A nanobody against an Ermolyevavirinae phosphohydrolase

Target, a phosphohydrolase from Ermolyevavirinae (possibly a single domain of it): MKIEKLEHLLTTAEQWAKDLHHGQTYAFGDDYFEAHIKEVEKTVIELTRSDSYTRTDRYLARIVALLHDAVEDTDCTIAEIQRTFGTRIAQCVMNLTKVDKESWESQWSRATRDPISLVGKKADIMVNLRVSLANNRVNLIEKYTTGLRYLSL

Starting nanobody (both chains are numbered sequentially): DVQLVESGGGLVQAGGSLGLSCAASGTSSNVLITGWYRQAPGKQREMVATSLPGFGPWYADSAKGRFTISRDNAKNTVYLQMNSLKPEDTAVYYCNYIISGGGGKVKFYWGQGTQVTVSS

Co-folded model of the target and the binder:
């Protein structure tokens, strides 16, 4: 995929996430797009700096990070994501979308199906863990610590 | 059960340094997270530094670049090196151990606190 298309998809994903999460709040009433979605994108940028990630992978990781809660937390559908961003991005978002009554281990296992959804899930957990530690959220600290150990093997 | 004892607090001039330590006893297993928190008079307790084995440490913005968390696993001791101290760093500092309990739960252990006072 050409770099110009990846840059266009990244810009599109950012605009979608900003619009879809409009009016939603994160912990302590913070704006969801700025406090969570953008922080997850920043974290995947850091996690993908090594030479083991291609330039394409870095763009895909950022796009998936921006969209990772679109289906879970908004009216956006996997079909809409697939039509605009293609099959792989849609599959990664599906891997990151919680299923009702699903165990945390099942959710983490699905994230491992693609290296891009894996790094996206690591970033999501790291952002949530930092907030949970800062605010002494015991059950969430346990959840996210266990998730990081599971995904880092 | 687990007991935590902090030491190293005291009075220091602005721009100075202090090293805090926290020795844990009664633990033999699965320490998941160690950290340092502080509470200034009239303020809520805040995270200062956190260490998770296998990952880099996390610092509050106010501590980043000035404070360093480290751990000696053989001594079961966590440290906080505080440099370039400011009056705003004046607080009671608490160490924290988060340990895996049975049944997939975690247990939090807190020290008694050590006072750090930074004079201008």
């Amino acid at each position: 995929m050409k770099i110009e298309k990846l840059e266009h998809l990244l810009t599109t994903a950012e605009q979608w996430a900003k619009d879809l999460h409009h009016g939603q709040t994160y912990a302590f009433g913070d704006d969801y797009f700025e406090a969570h979605i953008k922080e997850v994108e920043k974290t995947v940028i850091e996690l993908t700096r090594s030479d083991s990630y291609t330039r394409t992978d870095r763009y895909l990781a950022r796009i998936v990070a921006l969209l990772h809660d679109a289906v879970e937390d908004t009216d956006c559908t996997i079909a809409e994501i697939q039509r605009t961003f293609g099959t792989r991005i849609a599959q990664c978002v599906m891997n990151l979308t919680k299923v009702d009554k699903e165990s945390w281990e099942s959710q983490w296992s699905r994230a491992t199906r693609d290296p891009i959804s894996l790094v996206g899930k690591k970033a999501d957990i790291m952002v949530n863990l930092r907030v949970s530690l800062a605010n002494n959220r015991v059950n969430l600290i346990e959840k996210y610590t266990t998730g990081l150990r599971y995904l880092s093997l | 059960d687990v007991q935590l004892v902090e030491s190293g607090g005291g009075l220091v001039q602005a721009g100075g340094s202090l090293g805090l330590s926290c020795a844990a006893s009664g633990t033999s297993s699965n320490v998941l997270i160690t950290g340092w928190y502080r509470q200034a008079p009239g303020k809520q307790r805040e995270m200062v530094a956190t260490s998770l084995p296998g990952f880099g440490p996390w610092y509050a913005d106010s501590a980043k670049g000035r404070f360093t968390i480290s751990r000696d696993n053989a001594k079961n001791t966590v440290y906080l090196q505080m440099n370039s101290l400011k009056p705003e760093d004046t607080a009671v500092y608490y160490c924290n151990y988060i340990i895996s309990g049975g049944g997939g739960k975690v247990k939090f252990y807190w020290g008694q606190g050590t006072q750090v006072t930074v004079s201008s």

All structures and binding outcomes described here were computed predictions, and none was measured.

1. V106→R was predicted to be harmful relative to the starting design. In the binder's CDR3, V106 had rested against target E142. Arginine might have paired with that glutamate, yet the variant could not be placed reliably on the target. The site may have favored a compact side chain over a complementary charge. The starting design remained the current lead.

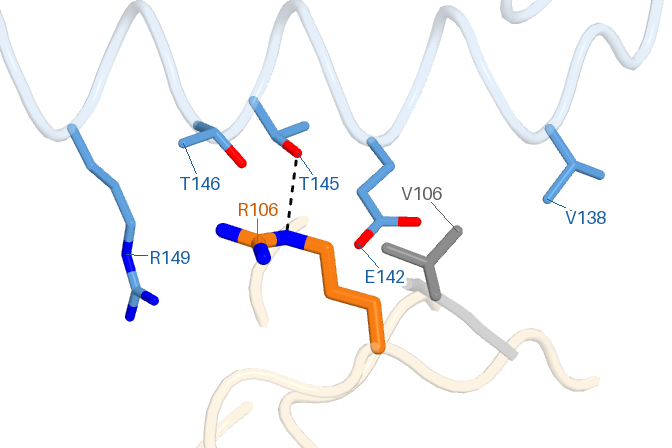
V106→R near target E142, T145 and T146, with the old side chain in gray, the new one in orange and target residues in blue. Here and below, any dashes link polar atoms that lie close in one sampled model; some don't hold up in repeat predictions, and the text doesn't count them.

2. F55→M/K105→Y gave a poorer predicted binder and was dropped. Binder F55, in CDR2, had lain against target L148 and S152, while K105, in CDR3, had only grazed target E142. No dependable binding geometry emerged. Losing either the flat aromatic ring or the positive charge could have been responsible.

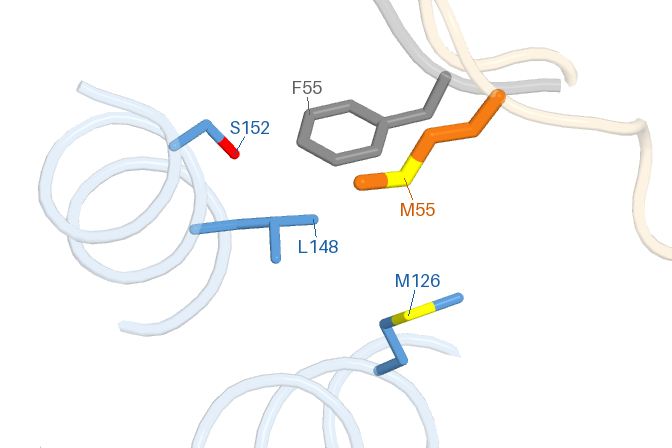
F55→M with target M126, L148 and S152.

3. T50→D/F108→Y was predicted to be deleterious, leaving the current lead unchanged. T50 in CDR2 had brushed target L133, and F108 in CDR3 had covered target V138 and I141. The variant's placement was uncertain. Both replacements brought polar groups toward greasy helical side chains, and the aspartate may have been especially costly to strip of water.

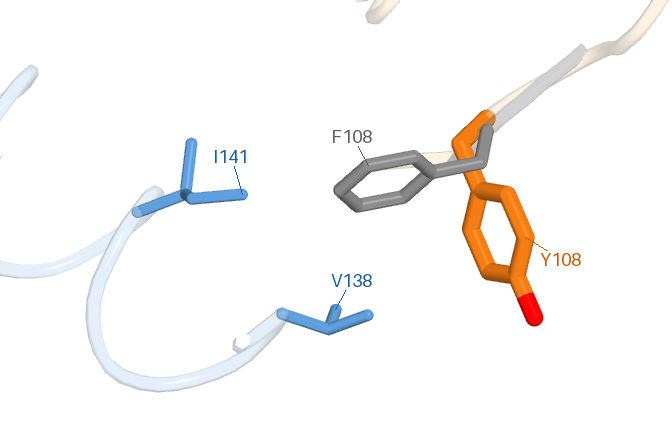
F108→Y beside target V138 and I141, with the variant laid onto the earlier design's pose.

4. I33→R/P53→Y produced a poorer predicted binder, which was set aside. I33 in CDR1 had nestled among target L129, L133 and T145, whereas P53 in CDR2 had made no persistent contact. The model found no convincing complex. A charge in this largely nonpolar patch was one plausible cause, and a reshaped CDR2 without its proline was another.

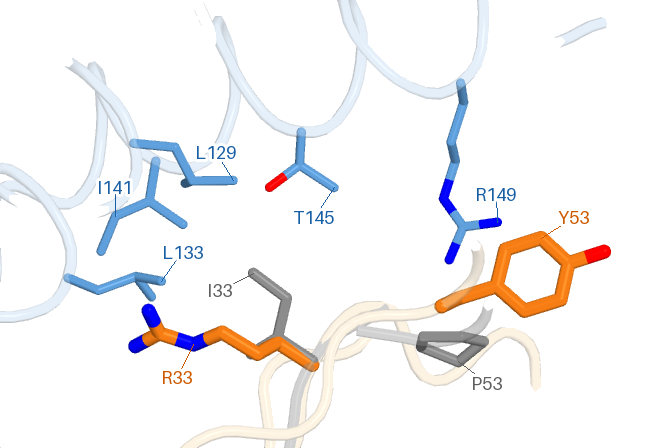
I33→R/P53→Y with target L129, L133, I141, T145 and R149, the variant superimposed on the earlier pose.

5. G56→A was predicted to be helpful, and the variant became the current lead. The CDR2 glycine had made no lasting contact, and alanine only skimmed target E46. More changed nearby: binder F55 left target L148 for L47 and M126, and framework M47 of the binder reached target A134. Since alanine restricts the backbone more than glycine, the benefit may have come from settling the loop into a different fit.

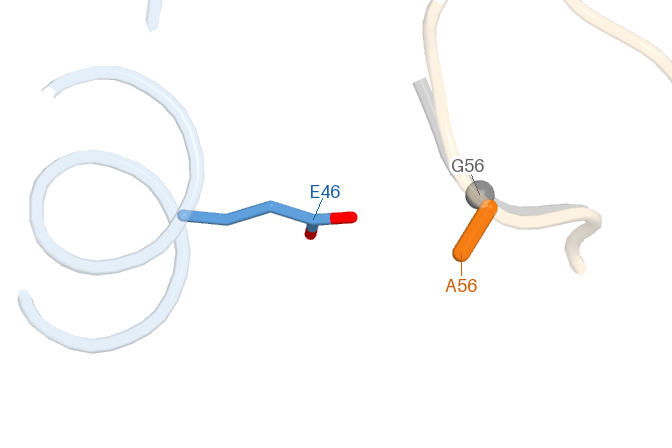
G56→A beside target E46, with the old binder laid onto the new pose.

6. L52→R was predicted to be strongly deleterious and was not kept. This CDR2 leucine had made only light contact with target M126 and L148, but with arginine no credible pose remained. Even a loosely fitted residue can occupy a hydrophobic space, where a long, charged side chain would probably lack both water and a partner.

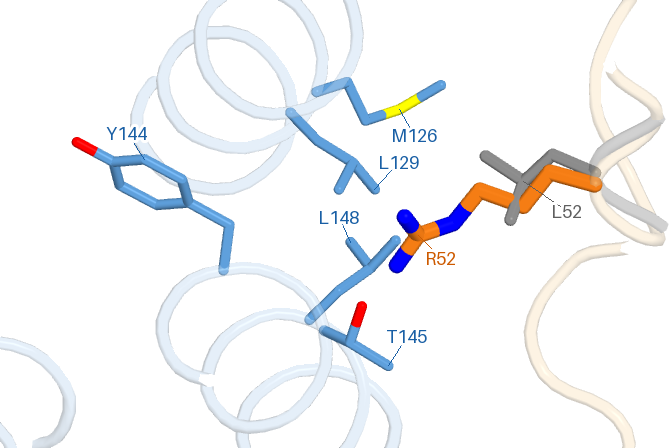
L52→R among target M126, L129, Y144, T145 and L148, with the variant overlaid on the earlier pose.

7. L32→H/W58→E made a much poorer predicted binder, so the current lead stood. L32 in CDR1 had leaned on target T145 and R149, and W58 in CDR2 had spread across target M126, L129, R130 and L133. The complex became ill defined. Glutamate could in principle have paired with R130, but could hardly replace the broad indole surface. The histidine's share of the loss was unknown.

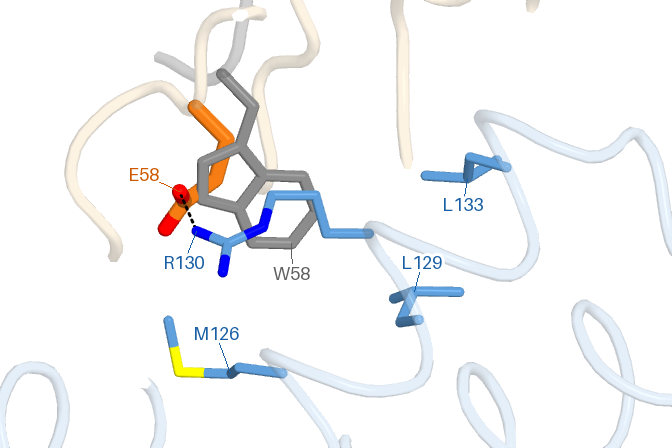
W58→E facing target M126, L129, R130 and L133.

8. W58→Q, alone, was predicted to be very harmful and was discarded. The binder again had no trustworthy placement once the tryptophan's contacts with target M126, L129, R130 and L133 were removed. Because glutamine is neutral, introducing a negative charge was not necessary for such a loss. The missing aromatic ring was the likelier explanation.

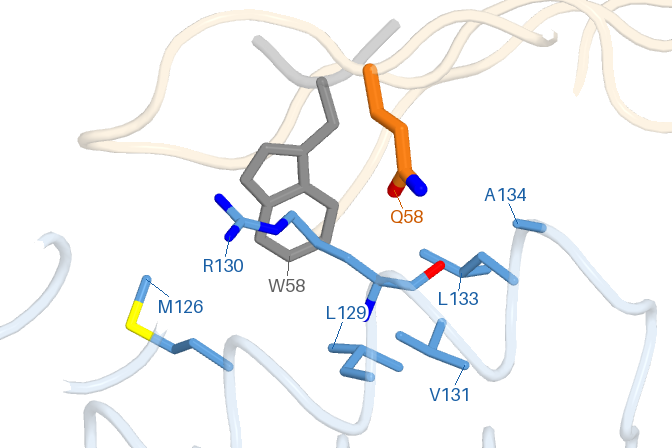
W58→Q with target M126, L129, R130, L133 and A134.

9. W58→Y/S100→P was predicted to be roughly neutral and did not displace the current lead. Of the tryptophan's target partners, tyrosine retained only R130, while position 100 in CDR3 grazed target R149 both before and after. Binder I33 gained contact with target L133 and T145, and K105 with E142. Binder G104 lost a backbone hydrogen bond to target T146, and V106 lost contact with T145. A smaller ring at 58 thus seemed tolerable, at least alongside the proline.

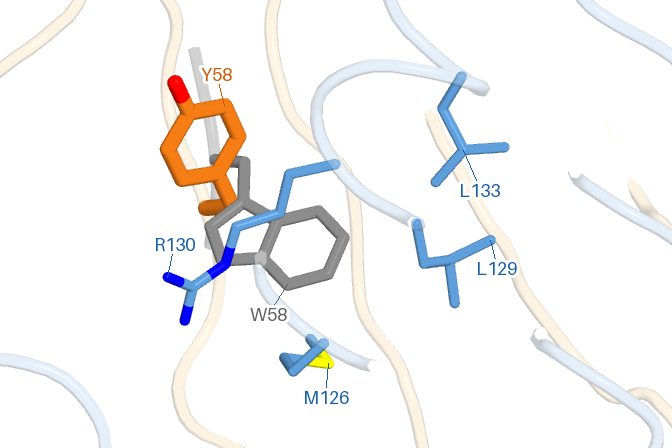
W58→Y with target M126, L129, R130 and L133.

10. K105→Y was predicted to be harmful and was not carried forward. In the current lead, the CDR3 lysine had formed a salt bridge with target E142. Tyrosine could not supply that charge, and the binding mode became uncertain. This replacement might therefore have sufficed to explain the result of variant 2, although that had a different parent.

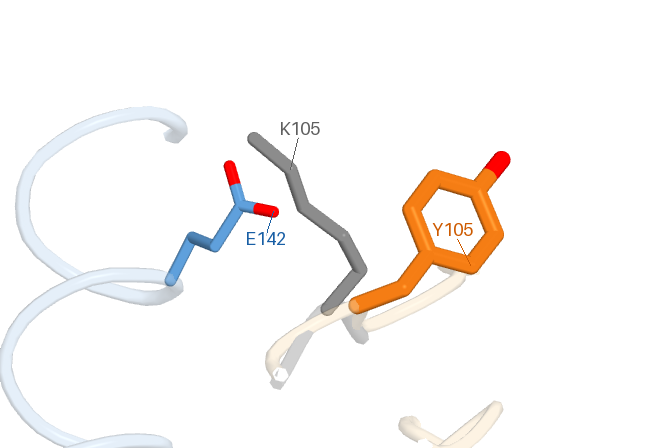
K105→Y near target E142, with the variant laid onto the earlier pose.

11. I33→Y/V106→L yielded a far poorer predicted binder, and the current lead was retained. Binder I33 had sat against target L129, and V106 against target E142 and T145. No reliable complex was modelled. Both replacements exchanged a β-branched residue for a larger one, so crowding against the target's helices was plausible at either site.

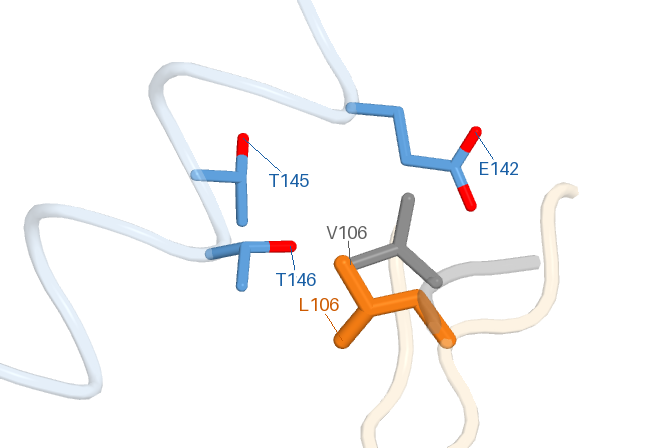
V106→L beside target E142, T145 and T146, with the variant superimposed on the earlier pose.

12. T50→L/S100→P was predicted to be beneficial, and both replacements entered the current lead. Where threonine had brushed target L133, leucine fitted against L133 and R130, while P100 had no stable contact. Binder M47 gained target R130, F55 regained L148, and K105 lay closer against E142. Binder W58 gave up target L129 and L133, and G104 lost its hydrogen bond to T146. Leucine's added nonpolar surface was the more visible explanation, though a CDR3 stiffened by proline could also have contributed.

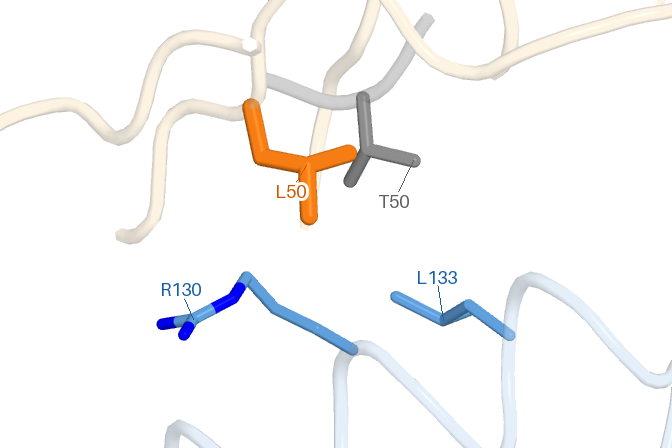
T50→L with target R130 and L133.

13. With F55→Y/F108→Q, the design was a better predicted binder and became the current lead. Y55 kept the ring's contacts with target L47 and M126, lost L148, and formed a hydrogen bond to S152. Q108 abandoned target V138 and I141 and instead hydrogen-bonded to N136, in a target loop. Each replacement had found a polar partner, which may have offset the lost hydrophobic contact, but their effects were not separated.

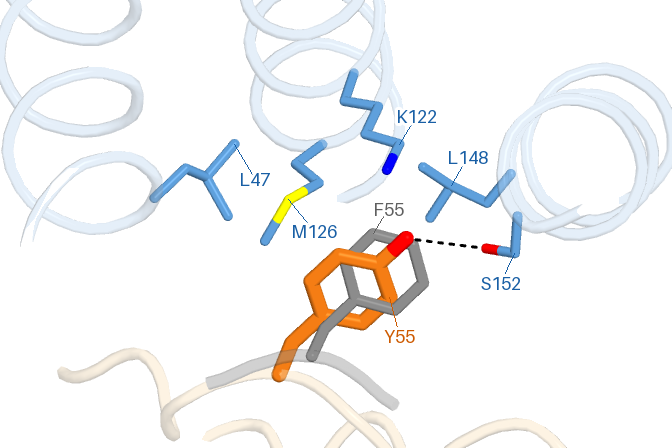
F55→Y among target L47, K122, M126, L148 and S152.

14. K105→R/V106→R was predicted to be highly deleterious and was rejected. Both CDR3 residues had lain against target E142, and V106 had also hydrogen-bonded to it through the backbone. The variant had no well-defined pose. As in variant 1, arginine at 106 may have been too bulky for so close an approach, and a second arginine offered no rescue.

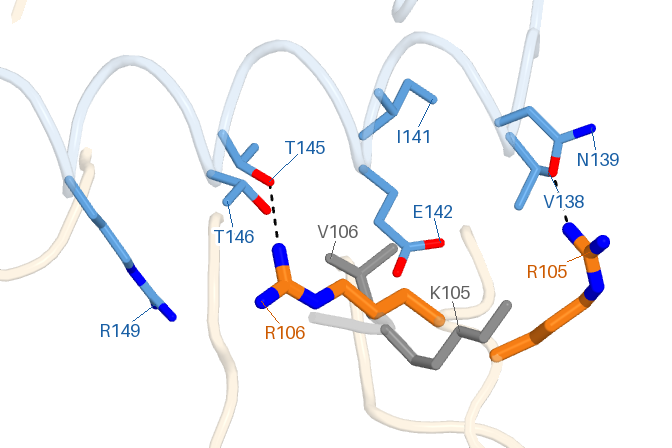
K105→R/V106→R with target V138, E142, T145, T146 and R149.

15. I33→L/L50→D gave a much poorer predicted binder and went no further. Binder I33 had contacted target L129, L133 and T145, and L50 had contacted target R130 and L133. The model could not settle on a complex. Aspartate at 50 had now featured in two unfavorable variants, suggesting that this site needed hydrocarbon despite the nearby arginine. Altered branching at 33 may have added to the damage.

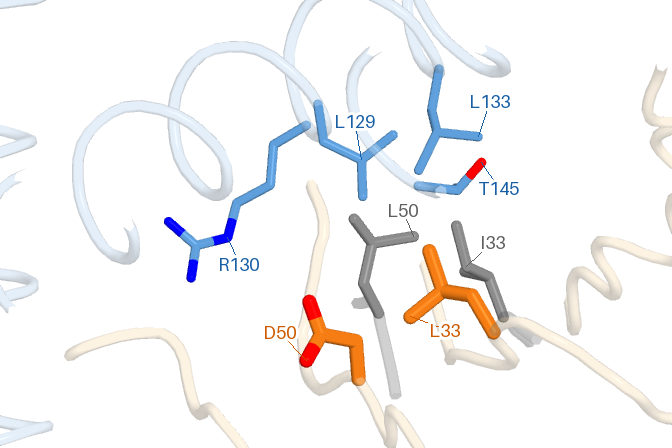
I33→L/L50→D with target L129, R130, L133 and T145.

16. I98→T/G104→N was predicted to be helpful, and the current lead took up both CDR3 replacements. I98 had grazed target L133, and threonine lightly touched both L133 and I141. G104 had only skirted target E142 and T146, whereas asparagine rested against T146. That firmer contact may have helped, although neither replacement was tested alone. The gain came even though binder Q108 lost its hydrogen bond to target N136.

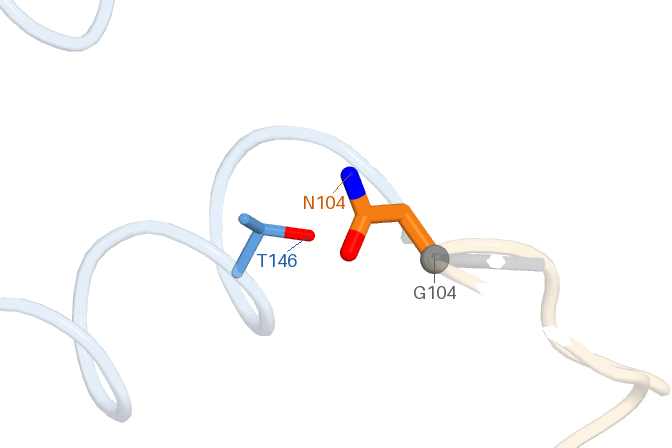
G104→N beside target T146.

17. N96→D/K105→R was predicted to be very harmful, so the current lead stayed. N96, at the base of CDR3, had no regular target contact, while K105 had lain along target E142 and formed a salt bridge with it. No credible placement was found, although arginine preserved the charge. The lysine's shape may have mattered, or the aspartate may have disturbed the nanobody itself; the contacts could not distinguish these.

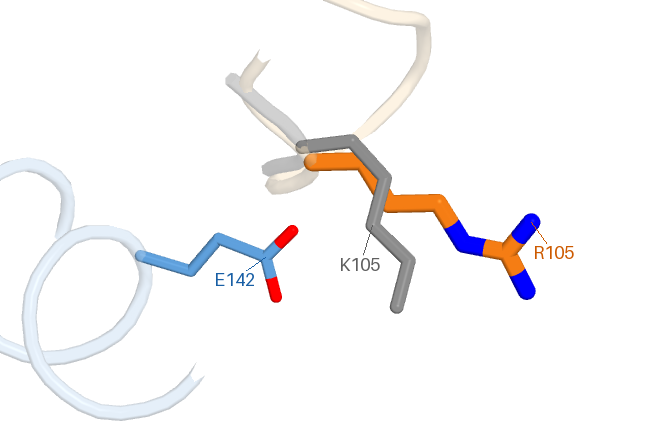
K105→R near target E142.

18. I33→V/L52→I made a better predicted binder and was adopted. I33 had pressed against target L129 and L133, while the shorter valine only brushed these and T145. At binder position 52, light contact with target L129 and L148 gave way to close packing against M126 and L148. Binder L32 also gained target T145. The two conservative replacements may together have let CDR1 and CDR2 sit more snugly.

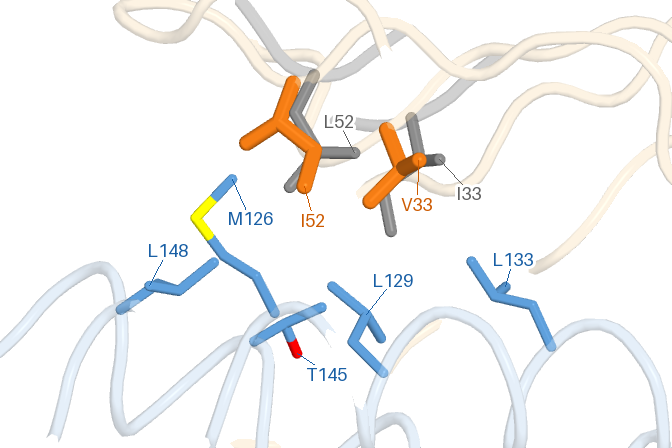
I33→V/L52→I with target M126, L129, L133, T145 and L148.

Variant 18 was the best design overall, a far better predicted binder than the start, with a confidently modelled interface. It carried I33→V/T50→L/L52→I/F55→Y/G56→A/I98→T/S100→P/G104→N/F108→Q.

Final sequence: DVQLVESGGGLVQAGGSLGLSCAASGTSSNVLVTGWYRQAPGKQREMVALSIPGYAPWYADSAKGRFTISRDNAKNTVYLQMNSLKPEDTAVYYCNYTIPGGGNKVKQYWGQGTQVTVSS

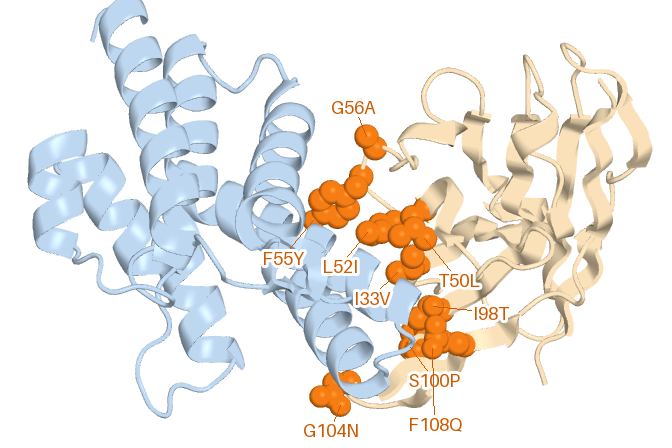
The whole final complex, with the target in pale blue, the binder in pale orange and side chains that differ from the start as orange spheres.

The predictions favored a mainly nonpolar binder surface over the target's helices, built largely from CDR2. Binder M47 and L50 covered target R130 and L133, I52 met M126 and L148, and L32 met T145 and R149. Position 58 appeared to need an aromatic ring against target R130. Tyrosine at 55 combined contact with target L47 and M126 with a hydrogen bond to S152, and alanine was preferred to glycine at 56, beside target E46. A small, β-branched residue suited position 33.

In CDR3, the predictions favored K105 for its salt bridge to target E142, compact V106 with its backbone bonded to the same glutamate, and N104 against target T146. Support for most of the retained replacements came from pairs, as only G56→A was isolated.

The changes to avoid, on these predictions, were arginine at 52 or 106, glutamine at 58 and tyrosine at 105, each unfavorable alone. Paired replacements also argued against aspartate at 50, glutamate at 58, arginine at 105 and long or bulky residues at 33. Charged target residues such as R130 and E142 served as packing surfaces too, and no variant that placed a new opposite charge beside them was predicted to bind better.